# Designing a minibinder against a bacterial histidine phosphatase family protein

Target sequence: MKLYLVRHAQSANNLIWDGSDRADGRNPDPEITDTGHRQAELLAEHLAHPEGEPRQHPFSPGRETSYGLTHVYCSLMTRSVLTAEYIARACDLDLHALADIFEKNGVYEYDGNGVMRGLPGSDRRYFEQRFPGLKLPDGLDSEGWWNRPAESHEEFLDRMQAVVAGIKQRHGDSDDCIAMVAHGDFIDQFINELMSVPRHENNYDSDWVANWTFHNTSISRIDFTRGSHTAVYLNRIEHLPIELITW

Starting minibinder: GLESVEDVLKALSKEKDAEVTVEESTVEEDGEEYAAITLTVSKKRKDGRIAIQSIRFSWKADYPKAGKLKKEHLEAALPAGEMILNQLAYF

Backbone model:
């Protein structure tokens, strides 16, 4: 399979950094901005109808000439669904929400002492009313899709392993081409788990860590074959004009 | 030998169509301060499209005072930069 990891379009929380204190105005489940809608539209047009030359080197691809998407996945976070709907419409594909590709920590707010407190997240009724075409996962809790404490780091790492196992089980060595709309910290850790980023030993127990950055609507391609995987490229944003490049 | 940020930049700056920067910074997370270096590699095509990738290395222990980097951080930054440059070679 070919996996295209896509970071959601600019959300209200991404924008708040420019003009306010981080503690004030944070939304646990933000919408995408007007800029985000434009980014998602350009992303979807690019994924459906890329303008580029044929691949000239099988080991280092040039511009994509066809993504050939067969599946579109999103998380249960509103910004991911909103971004992914543009892709699903442009490619004439169903959109499936996956329960396990949400951003690090889950749905939460800070309490009066600066401690993260988990929130329920949206329930099945919210998704059915707002996103009537969205294919929801089985067993979505009537009290919300999160409804637990904030995710710990160890839980996050365990989840990354489960996500990889799940996508390999569903798609394996198939010819499927998958767009997975996810989140900055999710994609960063997913890449670190798969690609043995510099100092891939247990250096997370040491005095340093490594983090990759991804722009809003960036595309990262990983190919999976027979129990192996290759990062073909990270953080491509060629569909965006300079004025629409955001973090 | 890698003894400074400039040695990393010099080793990576052989790619004519790419720009490489390395910046030292302080990052605050959960009420604690971290020292960090951020490597950014970018490439702009004649049609105006841009490829850009950053990786940040951060550490919690003794903050390096200005100009003090651990050799290990420089040794991690160089191969990460080379990997990004290889991915951008045909952009």
């Amino acid at each position: 399979m070919k996996l295209y990891l896509v970071r959601h379009a600019q959300s209200a929380n991404n924008l708040i950094w420019d003009g306010s204190d981080r503690a004030d105005g944070r939304n646990p489940d933000p919408e995408i901005t007007d800029t985000g809608h434009r980014q998602a539209e350009l992303l979807a047009e690019h994924l459906a109808h890329p303008e580029g030359e044929p691949r000239q080197h099988p080991f280092s691809p040039g511009r994509e000439t066809s993504y050939g998407l067969t599946h579109v996945y999103c998380s249960l976070m509103t910004r991911s669904v909103l971004t992914a709907e543009y892709i699903a419409r442009a490619c004439d594909l169903d959109l499936h929400a996956l329960a396990d590709i949400f951003e690090k920590n889950g749905v939460y707010e800070y309490d009066g002492n600066g401690v993260m407190r988990g929130l329920p997240g949206s329930d099945r009724r919210y998704f059915e009313q707002r996103f009537p075409g969205l294919k929801l996962p089985d067993g979505l809790d009537s009290e919300g899709w999160w409804n637990r404490p904030a995710e710990s780091h160890e839980e996050f790492l365990d989840r990354m392993q489960a996500v990889v196992a799940g996508i390999k089980q569903r798609h394996g060595d198939s010819d499927d081409c998958i767009a997975m709309v996810a989140h900055g910290d999710f994609i960063d850790q997913f890449i670190n788990e798969l690609m043995s980023v510099p100092r891939h030993e247990n250096n997370y127990d040491s005095d340093w860590v490594a983090n990759w950055t991804f722009h809003n609507t960036s595309i990262s391609r990983i190919d999976f074959t027979r129990g192996s995987h290759t990062a073909v490229y990270l953080n491509r944003i060629e569909h965006l004009p300079i004025e629409l490049i955001t973090w | 030998g890698l003894e400074s940020v400039e040695d990393v930049l010099k080793a990576l700056s052989k790619e004519k169509d790419a720009e490489v920067t390395v910046e030292e910074s302080t990052v605050e997370e959960d009420g604690e301060e971290y020292a960090a270096i951020t490597l950014t590699v970018s490439k702009k095509r004649k049609d105006g499209r841009i490829a850009i990738q950053s990786i940040r290395f951060s550490w919690k222990a003794d903050y390096p005072k200005a100009g003090k980097l651990k050799k290990e951080h420089l040794e991690a930054a160089l191969p990460a930069g080379e990997m990004i440059l290889n991915q951008l070679a045909y952009f």

All structures and outcomes here are computed predictions, and none has been tested experimentally.

## 1. A61P/H73M

Problem: Binder Ala61 sits in a loop with no steady target contact, while His73, in the binder's second helix, rests against target Trp208. What does A61P/H73M do?

Solution: The mutant is predicted to be strongly beneficial and becomes the best design so far. Met73 keeps the Trp208 contact, and Pro61 makes no lasting contact. Binder Arg49 now reaches target Leu240, and binder Tyr63 hydrogen-bonds to target Asp207, although binder Ser54 and Ala76 lose some packing. Flexible, nonpolar methionine may suit the tryptophan ring, and proline may stiffen the loop, but their effects cannot be separated.

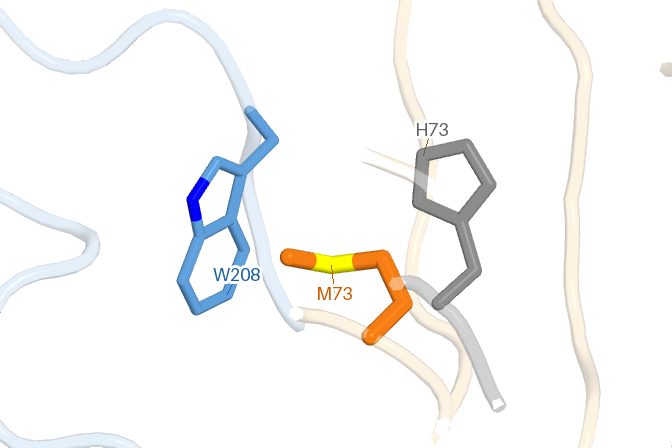
H73M beside target Trp208, with the old side chain gray, the new one orange and target residues blue. Only one of the repeated predictions is pictured each time, with dashes for its possible hydrogen bonds; a bond that most other predictions lack is treated as absent in the text.

## 2. M73R/Y90R

Problem: Binder Met73 lies against target Trp208, and Tyr90, late in the same helix, grazes the target loop around Arg55 and Ser60 to Arg63. How does M73R/Y90R fare?

Solution: The pair is predicted to be strongly deleterious and is dropped. The binder can no longer be placed reliably. Arg73 may disturb a nonpolar contact, or Arg90 may be repelled by the target's arginines.

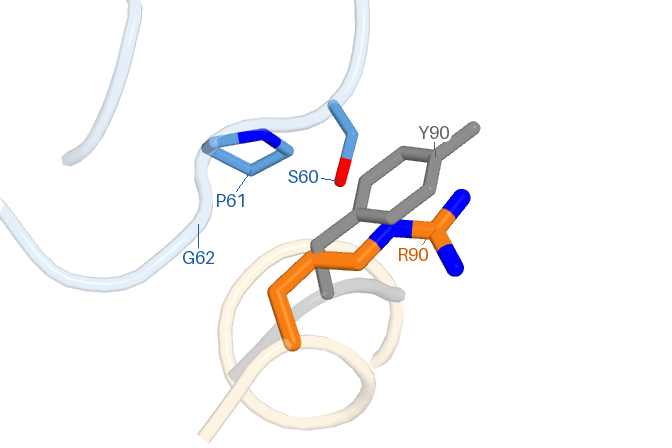
Y90R with target Ser60, Pro61 and Gly62.

## 3. R56W/Y90V

Problem: Arg56, in the binder's third strand, pairs backbone to backbone with target Asn211. Binder Tyr90 skims the target loop around Ser60. What follows from R56W/Y90V?

Solution: This mutant is predicted to be highly deleterious, with no dependable pose, and is set aside. Tryptophan might crowd the paired strands, while β-branched valine is a poor helix former with little reach. Either could be responsible.

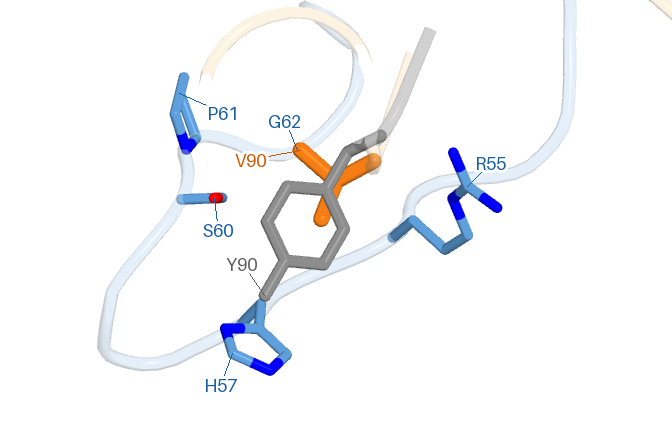
Y90V with target Arg55, His57, Ser60, Pro61 and Gly62.

## 4. I52K/Q53Y

Problem: In the binder's third strand, the Ile52 backbone hydrogen-bonds to target Asn235, and Gln53 lightly touches target Trp212, Leu234 and Asn235. What is the effect of I52K/Q53Y?

Solution: The swaps are predicted to be strongly deleterious and are not kept. The binder's position becomes uncertain. A new charge beside a bulky ring may fit poorly where this strand approaches the target's backbone.

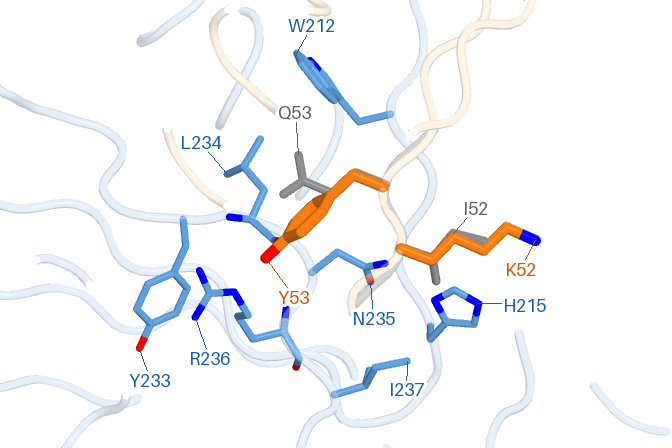
I52K/Q53Y laid onto the earlier design's pose, with target Trp212, His215 and Tyr233 to Ile237.

## 5. R49K/L69F

Problem: Arg49, on the binder's third strand, hydrogen-bonds to the backbone of target Glu238 and His239 and lies against Leu240 and Pro241. Leu69, in the binder's second helix, touches target Asp207. Where does R49K/L69F lead?

Solution: It is predicted to be severely deleterious, yields no trustworthy pose and is discarded. Lysine keeps the charge but lacks arginine's broad hydrogen-bonding head, which may matter here. Phenylalanine could also be too bulky beside Asp207.

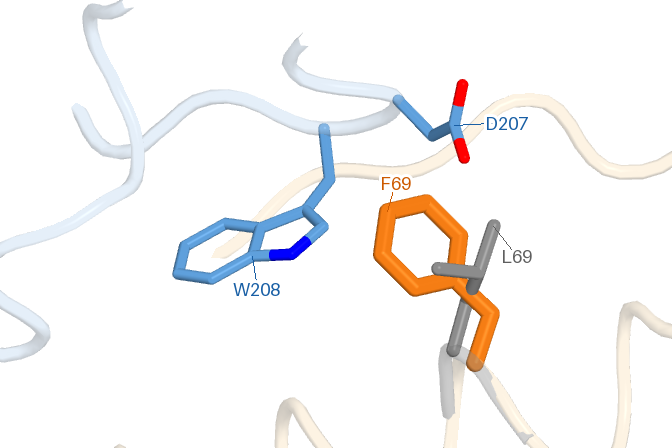
L69F laid onto the earlier design's pose, with target Asp207 and Trp208.

## 6. I52V/I55V

Problem: Along the binder's third strand, Ile52 makes its backbone bond to target Asn235, and Ile55 leans on target Trp212. What happens when I52V/I55V trims a carbon from each?

Solution: Small as it is, the change is predicted to be strongly deleterious, so both isoleucines stay. The valines preserve both interactions, and only binder Arg49's contact with target Leu240 disappears. Looser packing is possible, but the contacts do not explain so large a drop.

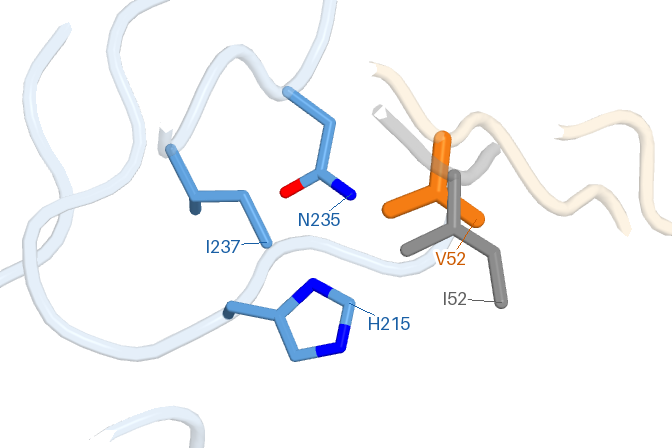
I52V with target His215, Asn235 and Ile237.

## 7. R56K/E72M

Problem: Binder Arg56 pairs with the backbone of target Asn211, and Glu72, in the binder's second helix, just brushes target Trp208. How does R56K/E72M compare with the best design so far?

Solution: It is predicted to be highly deleterious and is rejected. Lys56 retains the backbone pairing, and Met72 finds no steady partner. The binder shifts, separating its Phe57 from target Trp208 and its Tyr63 from target Asp207. Those losses probably hurt, though it is unclear which swap causes them.

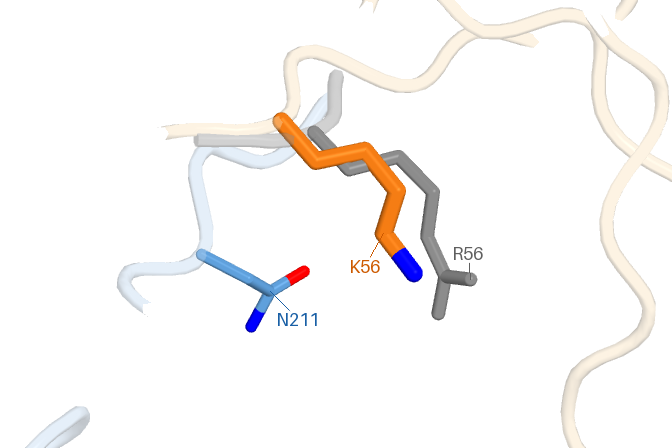
R56K with target Asn211.

## 8. R49K/I52V

Problem: Binder Arg49 engages the target loop from Glu238 to Pro241, and binder Ile52 bonds through its backbone to target Asn235. What does R49K/I52V bring?

Solution: This combination is predicted to be strongly deleterious and goes no further. The pose moves. Val52 keeps its bond, but Lys49 merely touches target Glu238, losing the backbone hydrogen bonds and the contacts with Leu240 and Pro241. That suggests arginine suits this loop better, although neither swap has been tried alone.

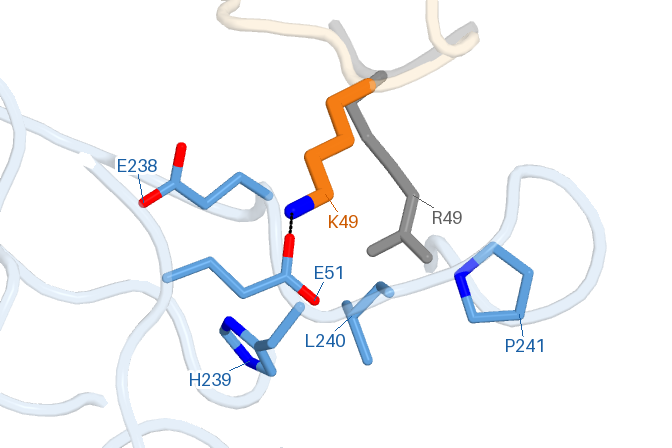
R49K with target Glu51 and Glu238 to Pro241.

## 9. R45Q/Q53R

Problem: Arg45, in the binder's second strand, forms a salt bridge with target Glu238 but also sits near the like charge of target Arg63. Binder Gln53 grazes target Trp212, Leu234 and Asn235. What comes of R45Q/Q53R?

Solution: The mutant is predicted to be severely deleterious, with no reliable placement, and is dropped. Losing the salt bridge may cost more than relieving the repulsion gains. Arginine may also be a poor fit at position 53.

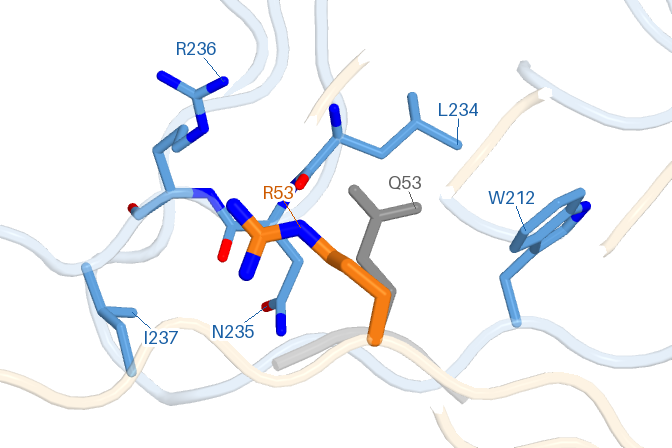
Q53R laid onto the earlier design's pose, with target Trp212 and Leu234 to Ile237.

## 10. L69K/A80E

Problem: In the binder's second helix, Leu69 touches target Asp207, while Ala80 has no regular partner. How does adding charges through L69K/A80E play out?

Solution: The additions are predicted to be strongly deleterious and are left behind. Lys69 forms no salt bridge with target Asp207, or any other steady contact, and Glu80 only brushes target Arg236. The binder moves, and its Tyr63 lets go of Asp207. The charges seem to disturb the fit without finding firm partners.

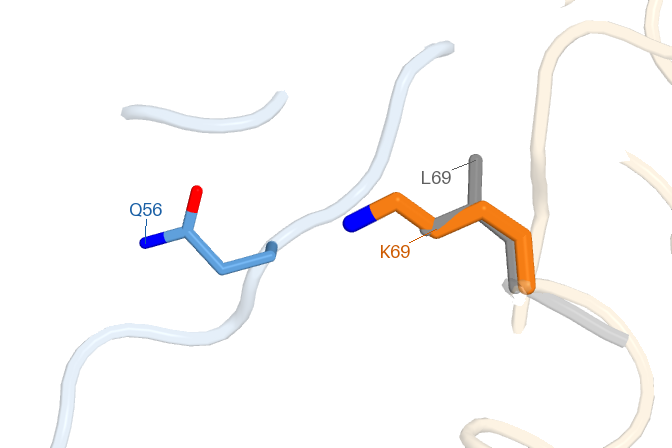
L69K with target Gln56, the old binder laid onto the new pose.

## 11. R56Q/P79Q

Problem: Binder Arg56 pairs with the backbone of target Asn211, and Pro79 lies within the binder's second helix without a steady target contact. What does R56Q/P79Q do?

Solution: The pair is predicted to be beneficial, and this mutant becomes the best design so far. Binder Gln56 keeps the backbone pairing, Gln79 has no lasting target contact, and binder Tyr90 now rests against the target's own Gln56. Removing proline may regularize the helix, and a neutral, moderately sized residue may suit position 56. The contacts do not show which matters more.

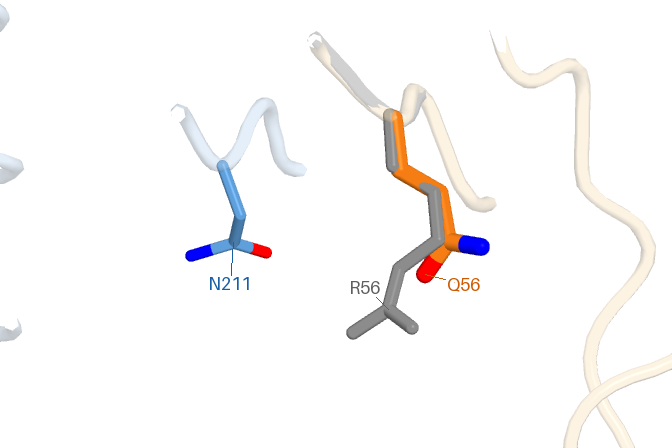
R56Q with target Asn211.

## 12. A76L/Y90E

Problem: Binder Ala76 now touches target Pro198, and binder Tyr90 lies along target Gln56, His57 and Pro58. What is the result of A76L/Y90E?

Solution: The mutant is predicted to be neutral, so the best design so far stands. Leu76 contacts target Trp208 instead. Glu90 touches target Arg55, Gln56, His57 and Ser60, hydrogen-bonding to the backbone of Gln56 and His57 and, through its own backbone, to Ser60. Binder Arg45 trades target Arg55 for Arg63 as its like-charged neighbour. Glutamate may suit this arginine-bearing loop, but the cost of shedding water from its charge could cancel the gain.

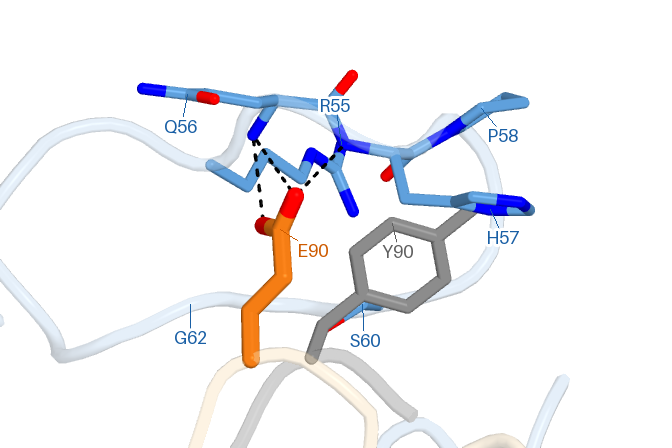
Y90E with target Arg55 to Pro58, Ser60 and Gly62.

## 13. Q53M/F57L

Problem: Binder Gln53 now sits against target Trp212 and hydrogen-bonds to the Thr213 backbone. Further along the binder's strand, Phe57 contacts target Trp208 and Ala210. How does Q53M/F57L fare?

Solution: It is predicted to be highly deleterious and is not adopted. No convincing pose emerges. Methionine cannot reproduce glutamine's side-chain hydrogen bonding, and leucine offers Trp208 less surface than an aromatic ring does. Either loss could matter.

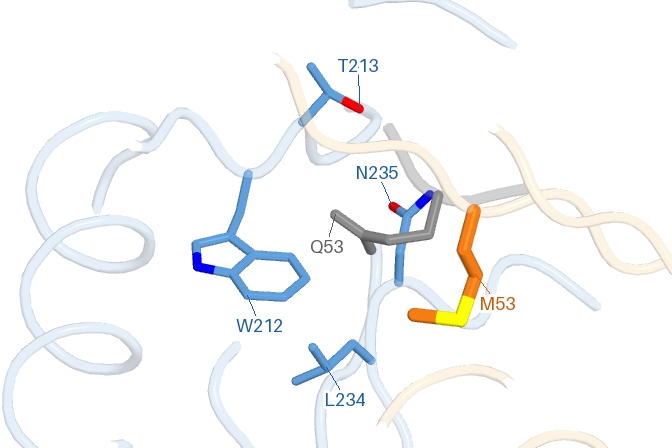
Q53M with target Trp212, Thr213, Leu234 and Asn235.

## 14. I50G/M73F

Problem: Ile50, in the binder's third strand, lightly touches target Ile237, Glu238 and Ile242, while binder Met73 rests on target Trp208. What follows from I50G/M73F?

Solution: These swaps are predicted to be strongly deleterious and are discarded. Gly50 has no steady contact. Phe73 touches target Trp208 and His200, and binder Leu69 and Tyr63 reach target His200 and Asn202, respectively. However, binder Phe57 leaves Trp208, and binder Arg49 loses its bond to target His239. Glycine may loosen the strand, or the rigid new ring may displace Phe57.

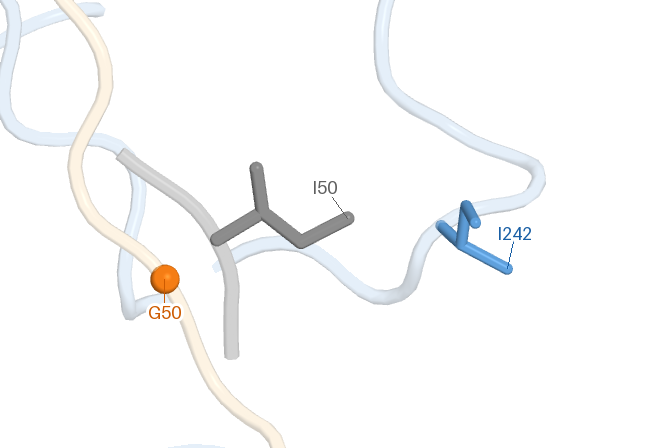
I50G with target Ile242.

## 15. S58T/E72D

Problem: Ser58, in the binder's third strand, pairs backbone to backbone with target Val209, and binder Glu72 now has no steady target contact. What does S58T/E72D change?

Solution: The outcome is predicted to be neutral, and the swaps are not carried forward. Thr58 keeps the pairing, Asp72 gains no partner, and binder Arg45 is no longer close to target Arg55. Both swaps probably pass because they preserve the chemistry of side chains that do little at the interface.

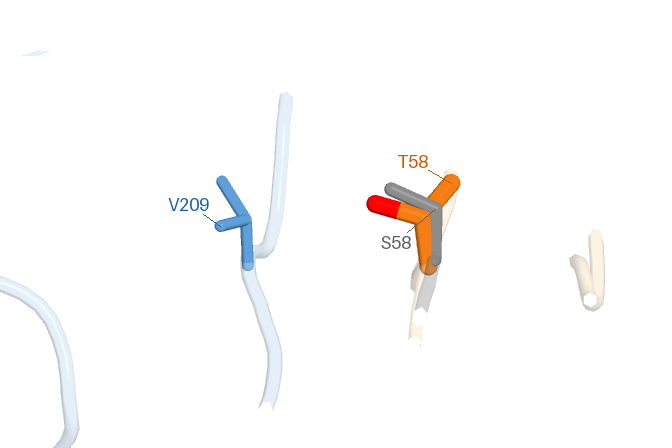
S58T with target Val209.

## The overall best design

The best design comes from mutant 11 and carries R56Q/A61P/H73M/P79Q. It is predicted to be far better than the start, with a confidently modelled interface.

Final sequence: GLESVEDVLKALSKEKDAEVTVEESTVEEDGEEYAAITLTVSKKRKDGRIAIQSIQFSWKPDYPKAGKLKKEMLEAALQAGEMILNQLAYF

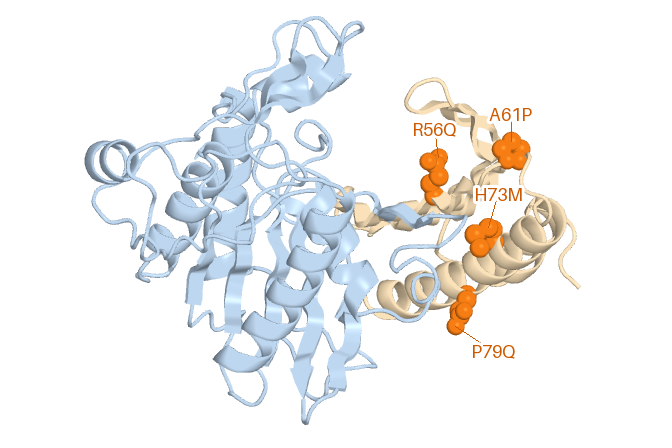
The final complex, with the target pale blue, the binder pale orange and side chains that differ from the start as orange spheres.

## What this target wants

The predictions favor a binder strand that pairs with the target's, joining binder Ser54, Gln56 and Ser58 to target Thr213, Asn211 and Val209 through their backbones. Glutamine works at binder position 56, and serine or threonine at 58.

They also favor nonpolar cover for two target tryptophans. Binder Phe57, Trp59 and Met73 meet Trp208, while binder Ile55, Met83 and Ile84 meet Trp212. Polar anchors complete the modelled interface: binder Arg45 forms a salt bridge with target Glu238, and binder Arg49, Gln53 and Gln87 hydrogen-bond to the target backbone at Glu238 and His239, Thr213, and Ala231, respectively. Binder position 90 accepts tyrosine or, alongside A76L, glutamate.

The predictions disfavor mutants that replace binder Arg45, Arg49, Gln53 or Phe57, trim Ile52 or Ile55, put glycine in the pairing strand, or add bulk or positive charge at positions 69 and 73. Because every swap came with a partner, these preferences are inferences from pairs.